The target was the immunity protein Imm1 from Intrasporangiaceae, or possibly one domain of it.

Target sequence: MGETWSMLDDERTLDGTEAAALVSAHVDGGRLTTYFQSDRGRLLTVVSNGVRAMVVLMDGAGDAGEHAVSPGAAGSSDGYVLENGQVDTYEDSDTIPLADAVAAVRSIIDDGGPPSGASWSVDR

Starting nanobody, numbered sequentially along the chain: QVQLQESGGGLVQAGGSLRLSCAASGNISGYFLVGWYRQAPGKEREFVAGIIDEYTLYADSVKGRFTISRDNAKNTVYLQMNSLKPEDTAVYYCAAFILPKGRVYWGQGTQVTVSS

Folding the sequences together gives this model.
């Protein structure tokens, strides 16, 4: 009796393996942003630049949420493309390698939260 | 910096309609989520309606009665509220969420009062 997830505005539910594969396939095909929503109203957002990703988990609309971080990373990277075509620049400390983002998506969807030991900033 | 200004609140009879507007004073390309929230006295603030990119989201309590829309040229978000009920009485807030770091900009709120 677990929480169920789908892409935003999609009826089909996904498990963590399917969602992780979808993020990877989107990035490989040039679609750099993917949104997921749960049946409990949570939102999971992945915005990639092809090598790194901004990953945000919100407990609901109106929640500033939390995001994955890379403590100690310096500098910034550009090329993060939102679904509306806007290109953003993020500090590398506020993003994680894409492989780690894919793993976080799997863990959040299958297990309800980020992997143990992952570094996240609570923004709420 | 982004400043949000709500307008359109007021007193209306049950069954009536109001249209709220939220004008942004700054240019935010890439609002992650923009939306409307409300807070009645003695209650926690609750989500009403929002836009993420081109997707609209609604609280169950307002689906079918409220419609959110955006005019990007005017940098303005609207909430059309139809079939209003006394339970909709609240201060309505506009908010814009920008990635990352949970940066959230809130308006000052506009009062909506629905009389029976």
């Amino acid at each position: 009796m677990g929480e169920t997830w789908s892409m935003l505005d999609d009826e089909r539910t996904l498990d963590g393996t399917e969602a992780a594969a979808l993020v990877s396939a989107h990035v490989d095909g040039g679609r750099l942003t993917t949104y997921f929503q749960s049946d409990r109203g949570r939102l999971l957002t992945v915005v990639s630049n092809g090598v790194r990703a901004m990953v945000v988990l919100m407990d609901g609309a109106g929640d500033a949420g939390e995001h994955a971080v890379s403590p100690g990373a310096a500098g910034s990277s550009d090329g993060y493309v939102l679904e509306n075509g806007q290109v953003d620049t993020y500090e590398d400390s506020d993003t994680i390698p894409l492989a780690d983002a894919v793993a976080a998506v799997r863990s959040i969807i299958d297990d309800g939260g980020p992997p143990s030991g992952a570094s996240w900033s609570v923004d709420r | 910096q982004v400043q949000l200004q709500e307008s359109g609140g007021g007193l209306v009879q049950a069954g009536g309609s109001l249209r709220l507007s939220c004008a942004a004073s700054g240019n935010i390309s890439g609002y992650f989520l923009v939306g409307w929230y409300r807070q009645a006295p003695g209650k926690e603030r609750e989500f009403v309606a929002g836009i993420i990119d081109e997707y609209t989201l609604y609280a169950d309590s307002v689906k079918g009665r409220f419609t959110i829309s955006r005019d990007n040229a005017k940098n303005t978000v609207y909430l059309q509220m139809n079939s209003l009920k006394p339970e909709d009485t609240a201060v309505y807030y506009c908010a814009a969420f920008i990635l990352p770091k949970g940066r959230v900009y809130w308006g000052q709120g506009t009062q909506v009062t629905v009389s029976s």

All structures and binding outcomes here were predicted by computer, and none was measured experimentally.

The first trial changed the binder's serine 29, in CDR1, to asparagine, and the design scored about level with the starting nanobody, which remained the current lead. Ser29 had only grazed the target's Gln86, whereas Asn29 formed a backbone hydrogen bond with the target's Asn84. The binder's Tyr37 lost its bond to the backbone of target Gly62, possibly offsetting the gain.

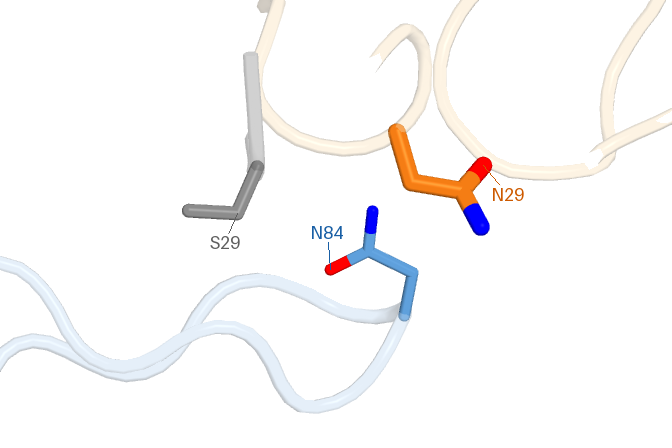
Serine 29 to asparagine near target Asn84, with the old binder overlaid on the new pose, the old side chain gray, the new one orange and target residues blue. The close-ups each come from a single predicted structure, whose polar contacts are dashed; some don't hold up in repeat predictions, and the text doesn't count them.

Mutating glycine 102 in the binder's CDR3 to phenylalanine improved predicted binding, and this design became the current lead. Glycine had scarcely reached the target's Ala64 and Asp123, but the ring lay against its Met54, His67, Asp94 and Asp123, probably filling vacant space with nonpolar surface. Elsewhere, binder Asp53 gained a hydrogen bond to the backbone of target Asn84, and binder Pro100 lost contact with target Met54.

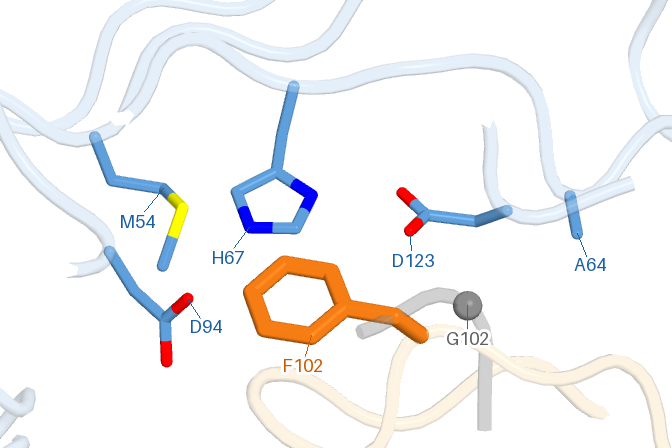
Glycine 102 to phenylalanine, with target Met54, Ala64, His67, Asp94 and Asp123.

With the binder's phenylalanine 102 changed to tyrosine, the design scored far below the current lead. The ring still met the target's Met54, His67 and Asp123 but exchanged Asp94 for Val56, and binder Asp53 lost its bond to the target's Asn84 backbone. The added hydroxyl may have been hard to accommodate, although the contacts did not explain so large a drop.

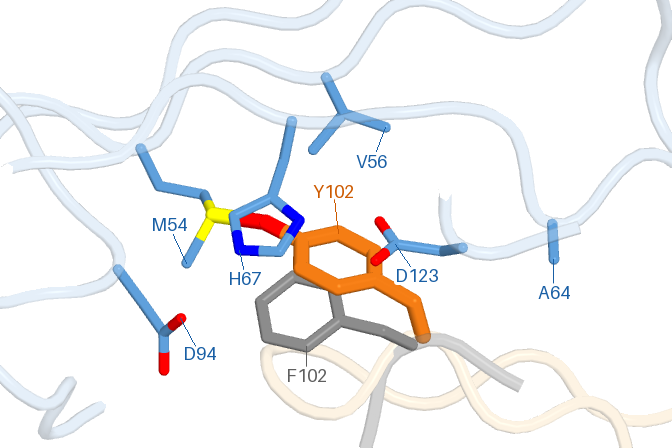
Phenylalanine 102 to tyrosine, with target Met54, Val56, His67, Asp94 and Asp123.

The mutation of binder phenylalanine 102 to proline was predicted to bind far worse than the current lead. Proline kept only the contact with target His67, and the binder's Tyr37, Tyr55 and Leu57 each lost a contact. New salt bridges from binder Lys101 to target Glu91 and Asp94 evidently could not compensate. Proline probably covered too little surface and may also have constrained the loop.

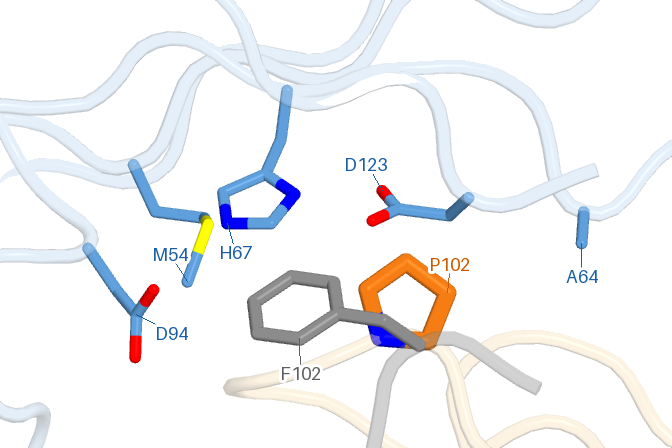
Phenylalanine 102 to proline, with target Met54, His67, Asp94 and Asp123.

Changing phenylalanine 97 to methionine, also in the binder's CDR3, gave a design that scored below the current lead. Phenylalanine had rested against both Met58 and Ala64 of the target, while methionine reached only Ala64. A broad, rigid ring appeared to span this nonpolar patch better than a flexible chain.

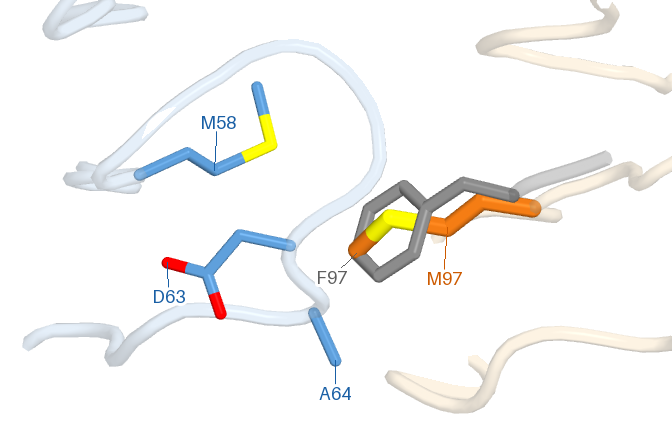
Phenylalanine 97 to methionine, with target Met58, Asp63 and Ala64.

The next trial changed valine 104 of the binder's CDR3 to tyrosine. It was predicted to bind better and was carried forward as the current lead. Valine had contacted only the target's Ala64, whereas tyrosine lay along Gly62, Asp63 and Ala64 and hydrogen-bonded to the backbone of Ala61. The small residues of this target loop leave backbone accessible, which probably suited a flat ring with a polar tip.

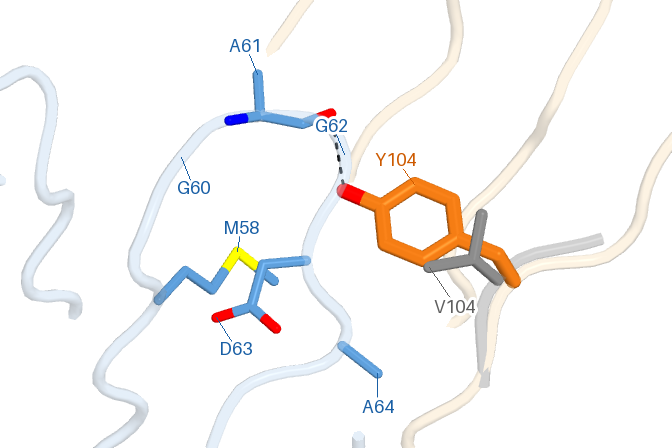
Valine 104 to tyrosine, with the target loop from Gly60 to Ala64.

Mutating the binder's proline 100, in CDR3, to arginine left predicted binding about unchanged, and the current lead was kept. Both residues leaned on the target's Tyr90, and the new charge found no salt bridge. Binder Gly30 gained a backbone hydrogen bond to target Gln86, while binder Asp53 and Glu54 lost their contacts with target Asn84.

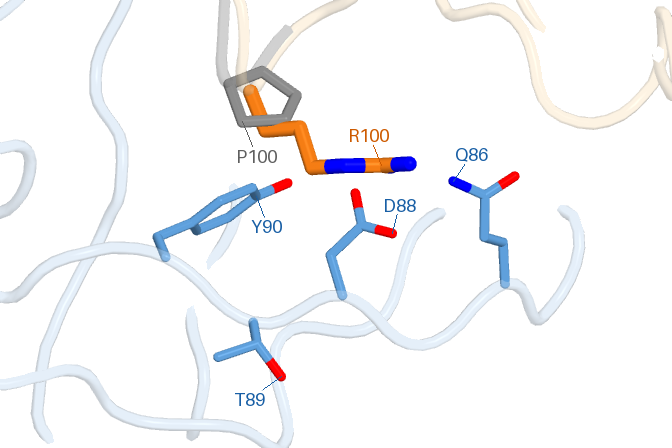
Proline 100 to arginine, with target Gln86, Asp88, Thr89 and Tyr90.

In the binder's CDR2, aspartate 53 to tyrosine scored below the current lead. Aspartate had hydrogen-bonded to the target's Tyr35 and to the backbone of Glu83 and Asn84, whereas tyrosine merely touched Leu82 and Asn84. The ring may have been too bulky for this polar niche. Binder Phe32 gained contact with target Met58, but binder Tyr37 lost its bond to the target's Gly62 backbone.

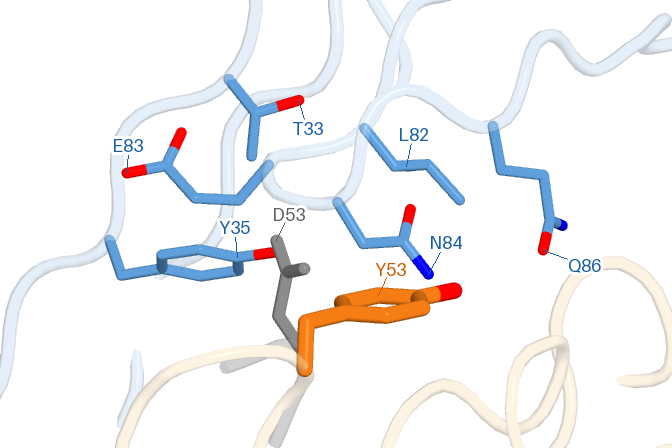
Aspartate 53 to tyrosine, with target Tyr35, Leu82, Glu83 and Asn84.

When glycine 30 in the binder's CDR1 was mutated to tyrosine, the design scored about the same as the current lead and was not retained. The ring turned a marginal contact with target Gln86 into a fuller one, but covering this polar side chain apparently added little.

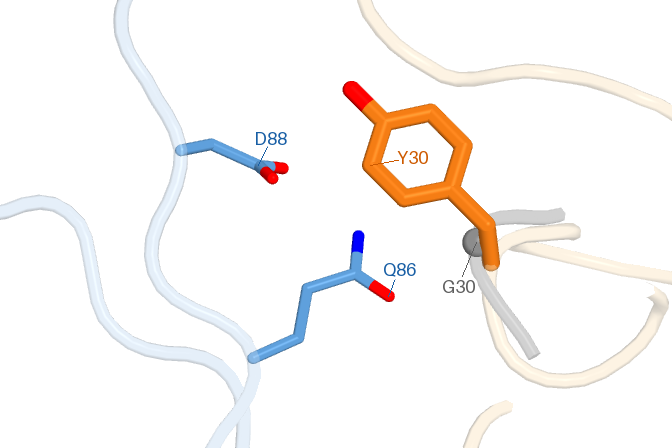
Glycine 30 to tyrosine, with target Gln86 and Asp88.

Changing the binder's glycine 30 to serine made no appreciable difference to predicted binding, so the current lead stood. Like glycine, serine only brushed the target's Gln86, and its hydroxyl formed no hydrogen bond to the target.

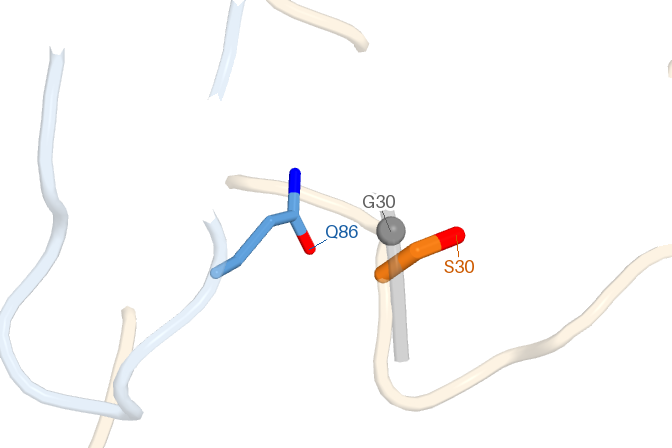
Glycine 30 to serine, with target Gln86.

The mutation of isoleucine 52 to leucine, in the binder's CDR2, scored above the current lead and replaced it. Both isomers sat against the target's Tyr35. Elsewhere, the hydrogen bond from binder Tyr104 moved from the backbone of target Ala61 to that of Gly62, and binder Tyr37 lost a bond to the Ala61 backbone. Leucine's different branching may have eased the fit, but the contacts offered no clear explanation.

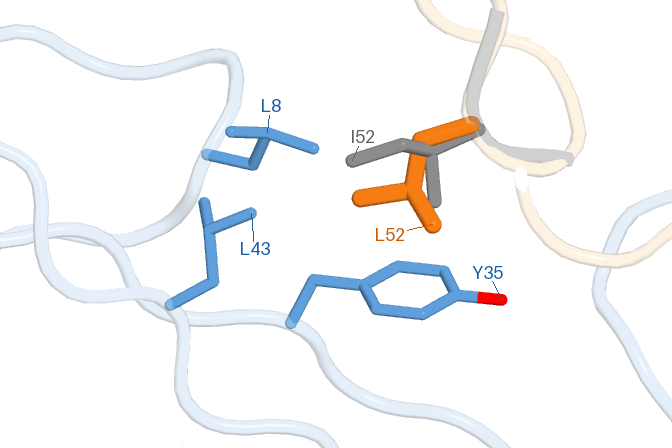
Isoleucine 52 to leucine, with target Leu8, Tyr35 and Leu43.

Mutating the binder's aspartate 53 to glycine gave a design predicted to bind about as well as the current lead, which was kept. Glycine gave up aspartate's hydrogen bonds and hardly touched the target's Tyr35 and Glu83, and binder Phe32 lost contact with target Leu82. However, the mutation removed a negative charge close to target Glu83, and binder Glu54 gained a backbone hydrogen bond to that residue. These effects may have cancelled.

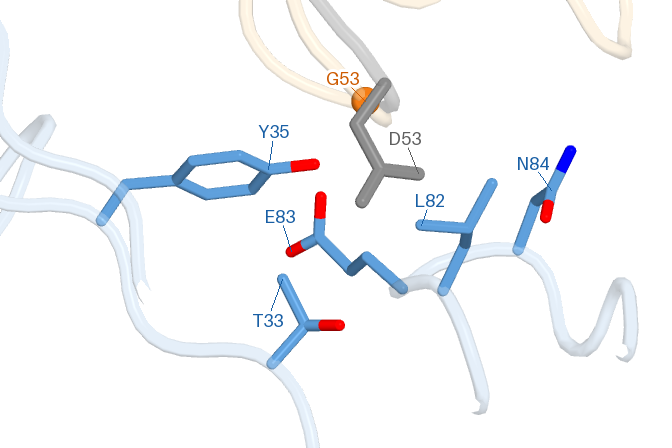
Aspartate 53 to glycine, with target Tyr35, Leu82, Glu83 and Asn84.

The binder's leucine 52 was then changed to phenylalanine, and the design was predicted to bind worse than the current lead. The ring kept the contact with target Tyr35 and added one with Leu8. More contact therefore did not help, suggesting that the space suited a smaller aliphatic side chain.

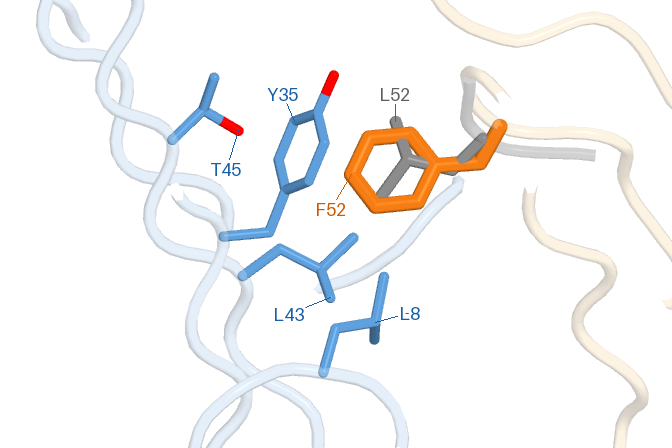
Leucine 52 to phenylalanine, with target Leu8, Tyr35, Leu43 and Thr45.

Glutamate 54 to threonine, in the binder's CDR2, scored on a par with the current lead and was not carried forward. Both residues contacted the target's Glu83 and Asn84, and threonine added a hydrogen bond to Glu83. Such a bond may be worth little where water competes for the same groups.

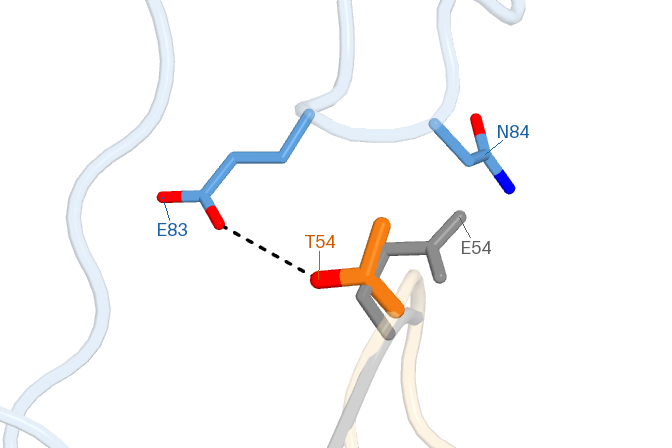
Glutamate 54 to threonine, with target Glu83 and Asn84.

Predicted binding fell below that of the current lead when the binder's tyrosine 104 was mutated to tryptophan. The larger ring still covered the target's Gly62, Asp63 and Ala64, but hydrogen-bonded to the backbone of Asp63 instead of Gly62. Binder Leu52 gained contact with target Leu43, and binder Phe32 lost target Leu82, so the extra bulk may have shifted the binder unfavorably.

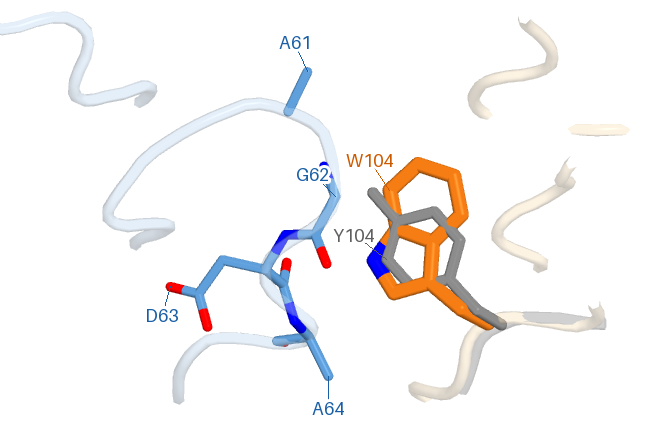
Tyrosine 104 to tryptophan, with target Ala61, Gly62, Asp63 and Ala64.

Binder glycine 30 to tyrosine was tried again, now with Leu52 present, and scored level with the current lead, which stayed in place. As before, the ring lay against the target's Gln86, which glycine had only skimmed, without evident benefit.

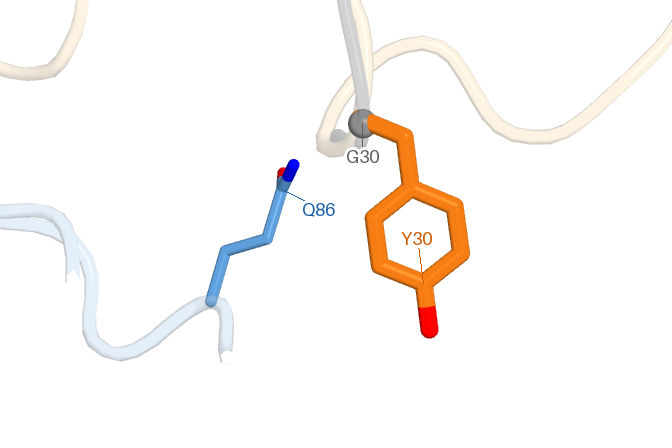
Glycine 30 to tyrosine in the Leu52 design, with target Gln86.

Binder aspartate 53 to tyrosine was also repeated with Leu52 present, and it was predicted to bind far worse than the current lead. Tyrosine lost all of aspartate's hydrogen bonds and touched only the target's Asn84, while binder Phe32 lost target Leu82. Because glycine had shed the same bonds and the same Phe32 contact without penalty, the ring's bulk was the likelier cause.

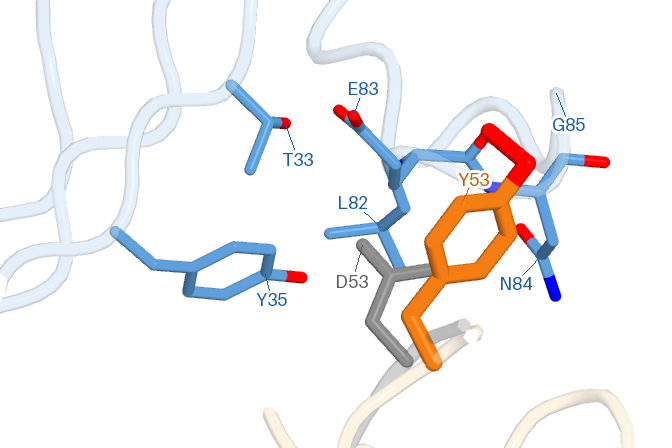
Aspartate 53 to tyrosine in the Leu52 design, with target Tyr35, Leu82, Glu83 and Asn84.

Changing the binder's tyrosine 104 to leucine produced a design that scored below the current lead. Leucine could not make tyrosine's hydrogen bond and only grazed the target's Gly62 and Ala64. Binder Phe102 gained contact with target Val56, apparently too little to make up for the weaker hold on the loop.

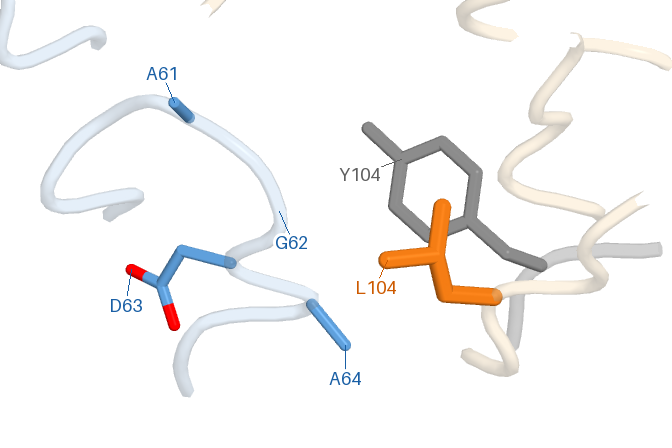
Tyrosine 104 to leucine, with target Ala61, Gly62, Asp63 and Ala64.

Mutating the binder's glycine 30 to leucine left the prediction essentially unchanged, and the current lead was retained. Leucine made fuller contact with the target's Gln86, as tyrosine had, again suggesting that this spot contributed little.

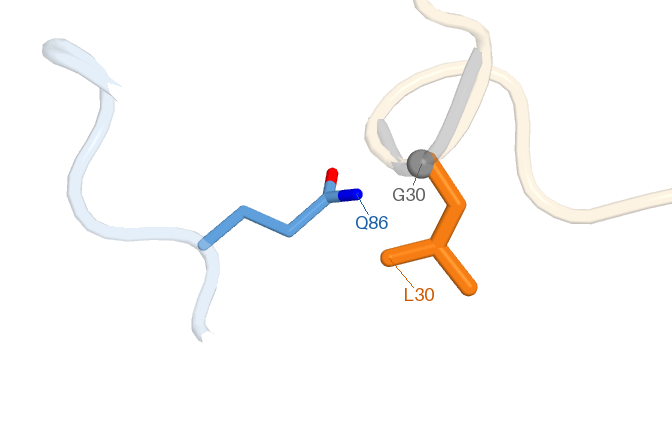
Glycine 30 to leucine, with target Gln86.

The best design carried three mutations: isoleucine 52 to leucine, glycine 102 to phenylalanine and valine 104 to tyrosine. It was predicted to bind far better than the starting nanobody, and its interface was modelled with confidence.

Final sequence: QVQLQESGGGLVQAGGSLRLSCAASGNISGYFLVGWYRQAPGKEREFVAGILDEYTLYADSVKGRFTISRDNAKNTVYLQMNSLKPEDTAVYYCAAFILPKFRYYWGQGTQVTVSS

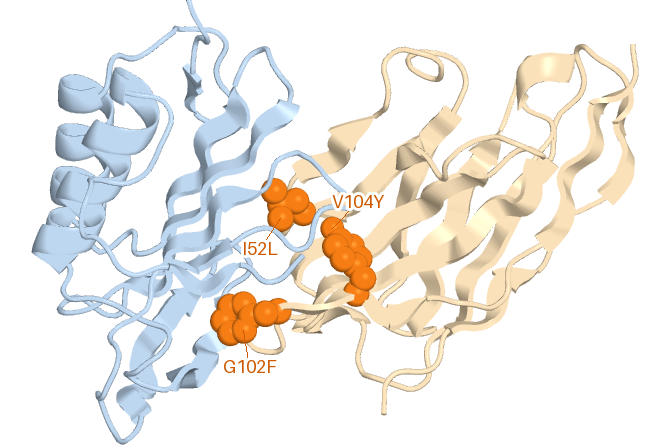
The final complex, with the target pale blue, the binder pale orange and the side chains that differ from the start shown as orange spheres.

Overall, the predictions favored specific aromatic residues in the binder's CDR3: phenylalanine at 102 against target Met54 and His67, phenylalanine at 97 across target Met58 and Ala64, and tyrosine at 104, lying along the target's Ala61 to Ala64 loop and bonding to its backbone. In CDR2 they favored leucine at 52 against target Tyr35, and a small residue, aspartate or glycine, at 53 beside target Glu83 and Asn84. The binder's Phe32, Leu33, Tyr37, Phe47, Tyr55 and Leu99 also formed part of the final interface, but their preferences were not tested.

The predictions disfavored large rings at binder positions 52 and 53, methionine at 97, tyrosine or proline at 102, and tryptophan or leucine at 104. Positions 29, 30, 54 and 100 tolerated the mutations tried but gained nothing. Fitting the size and shape of each side chain to its site appeared to matter more than simply adding contacts.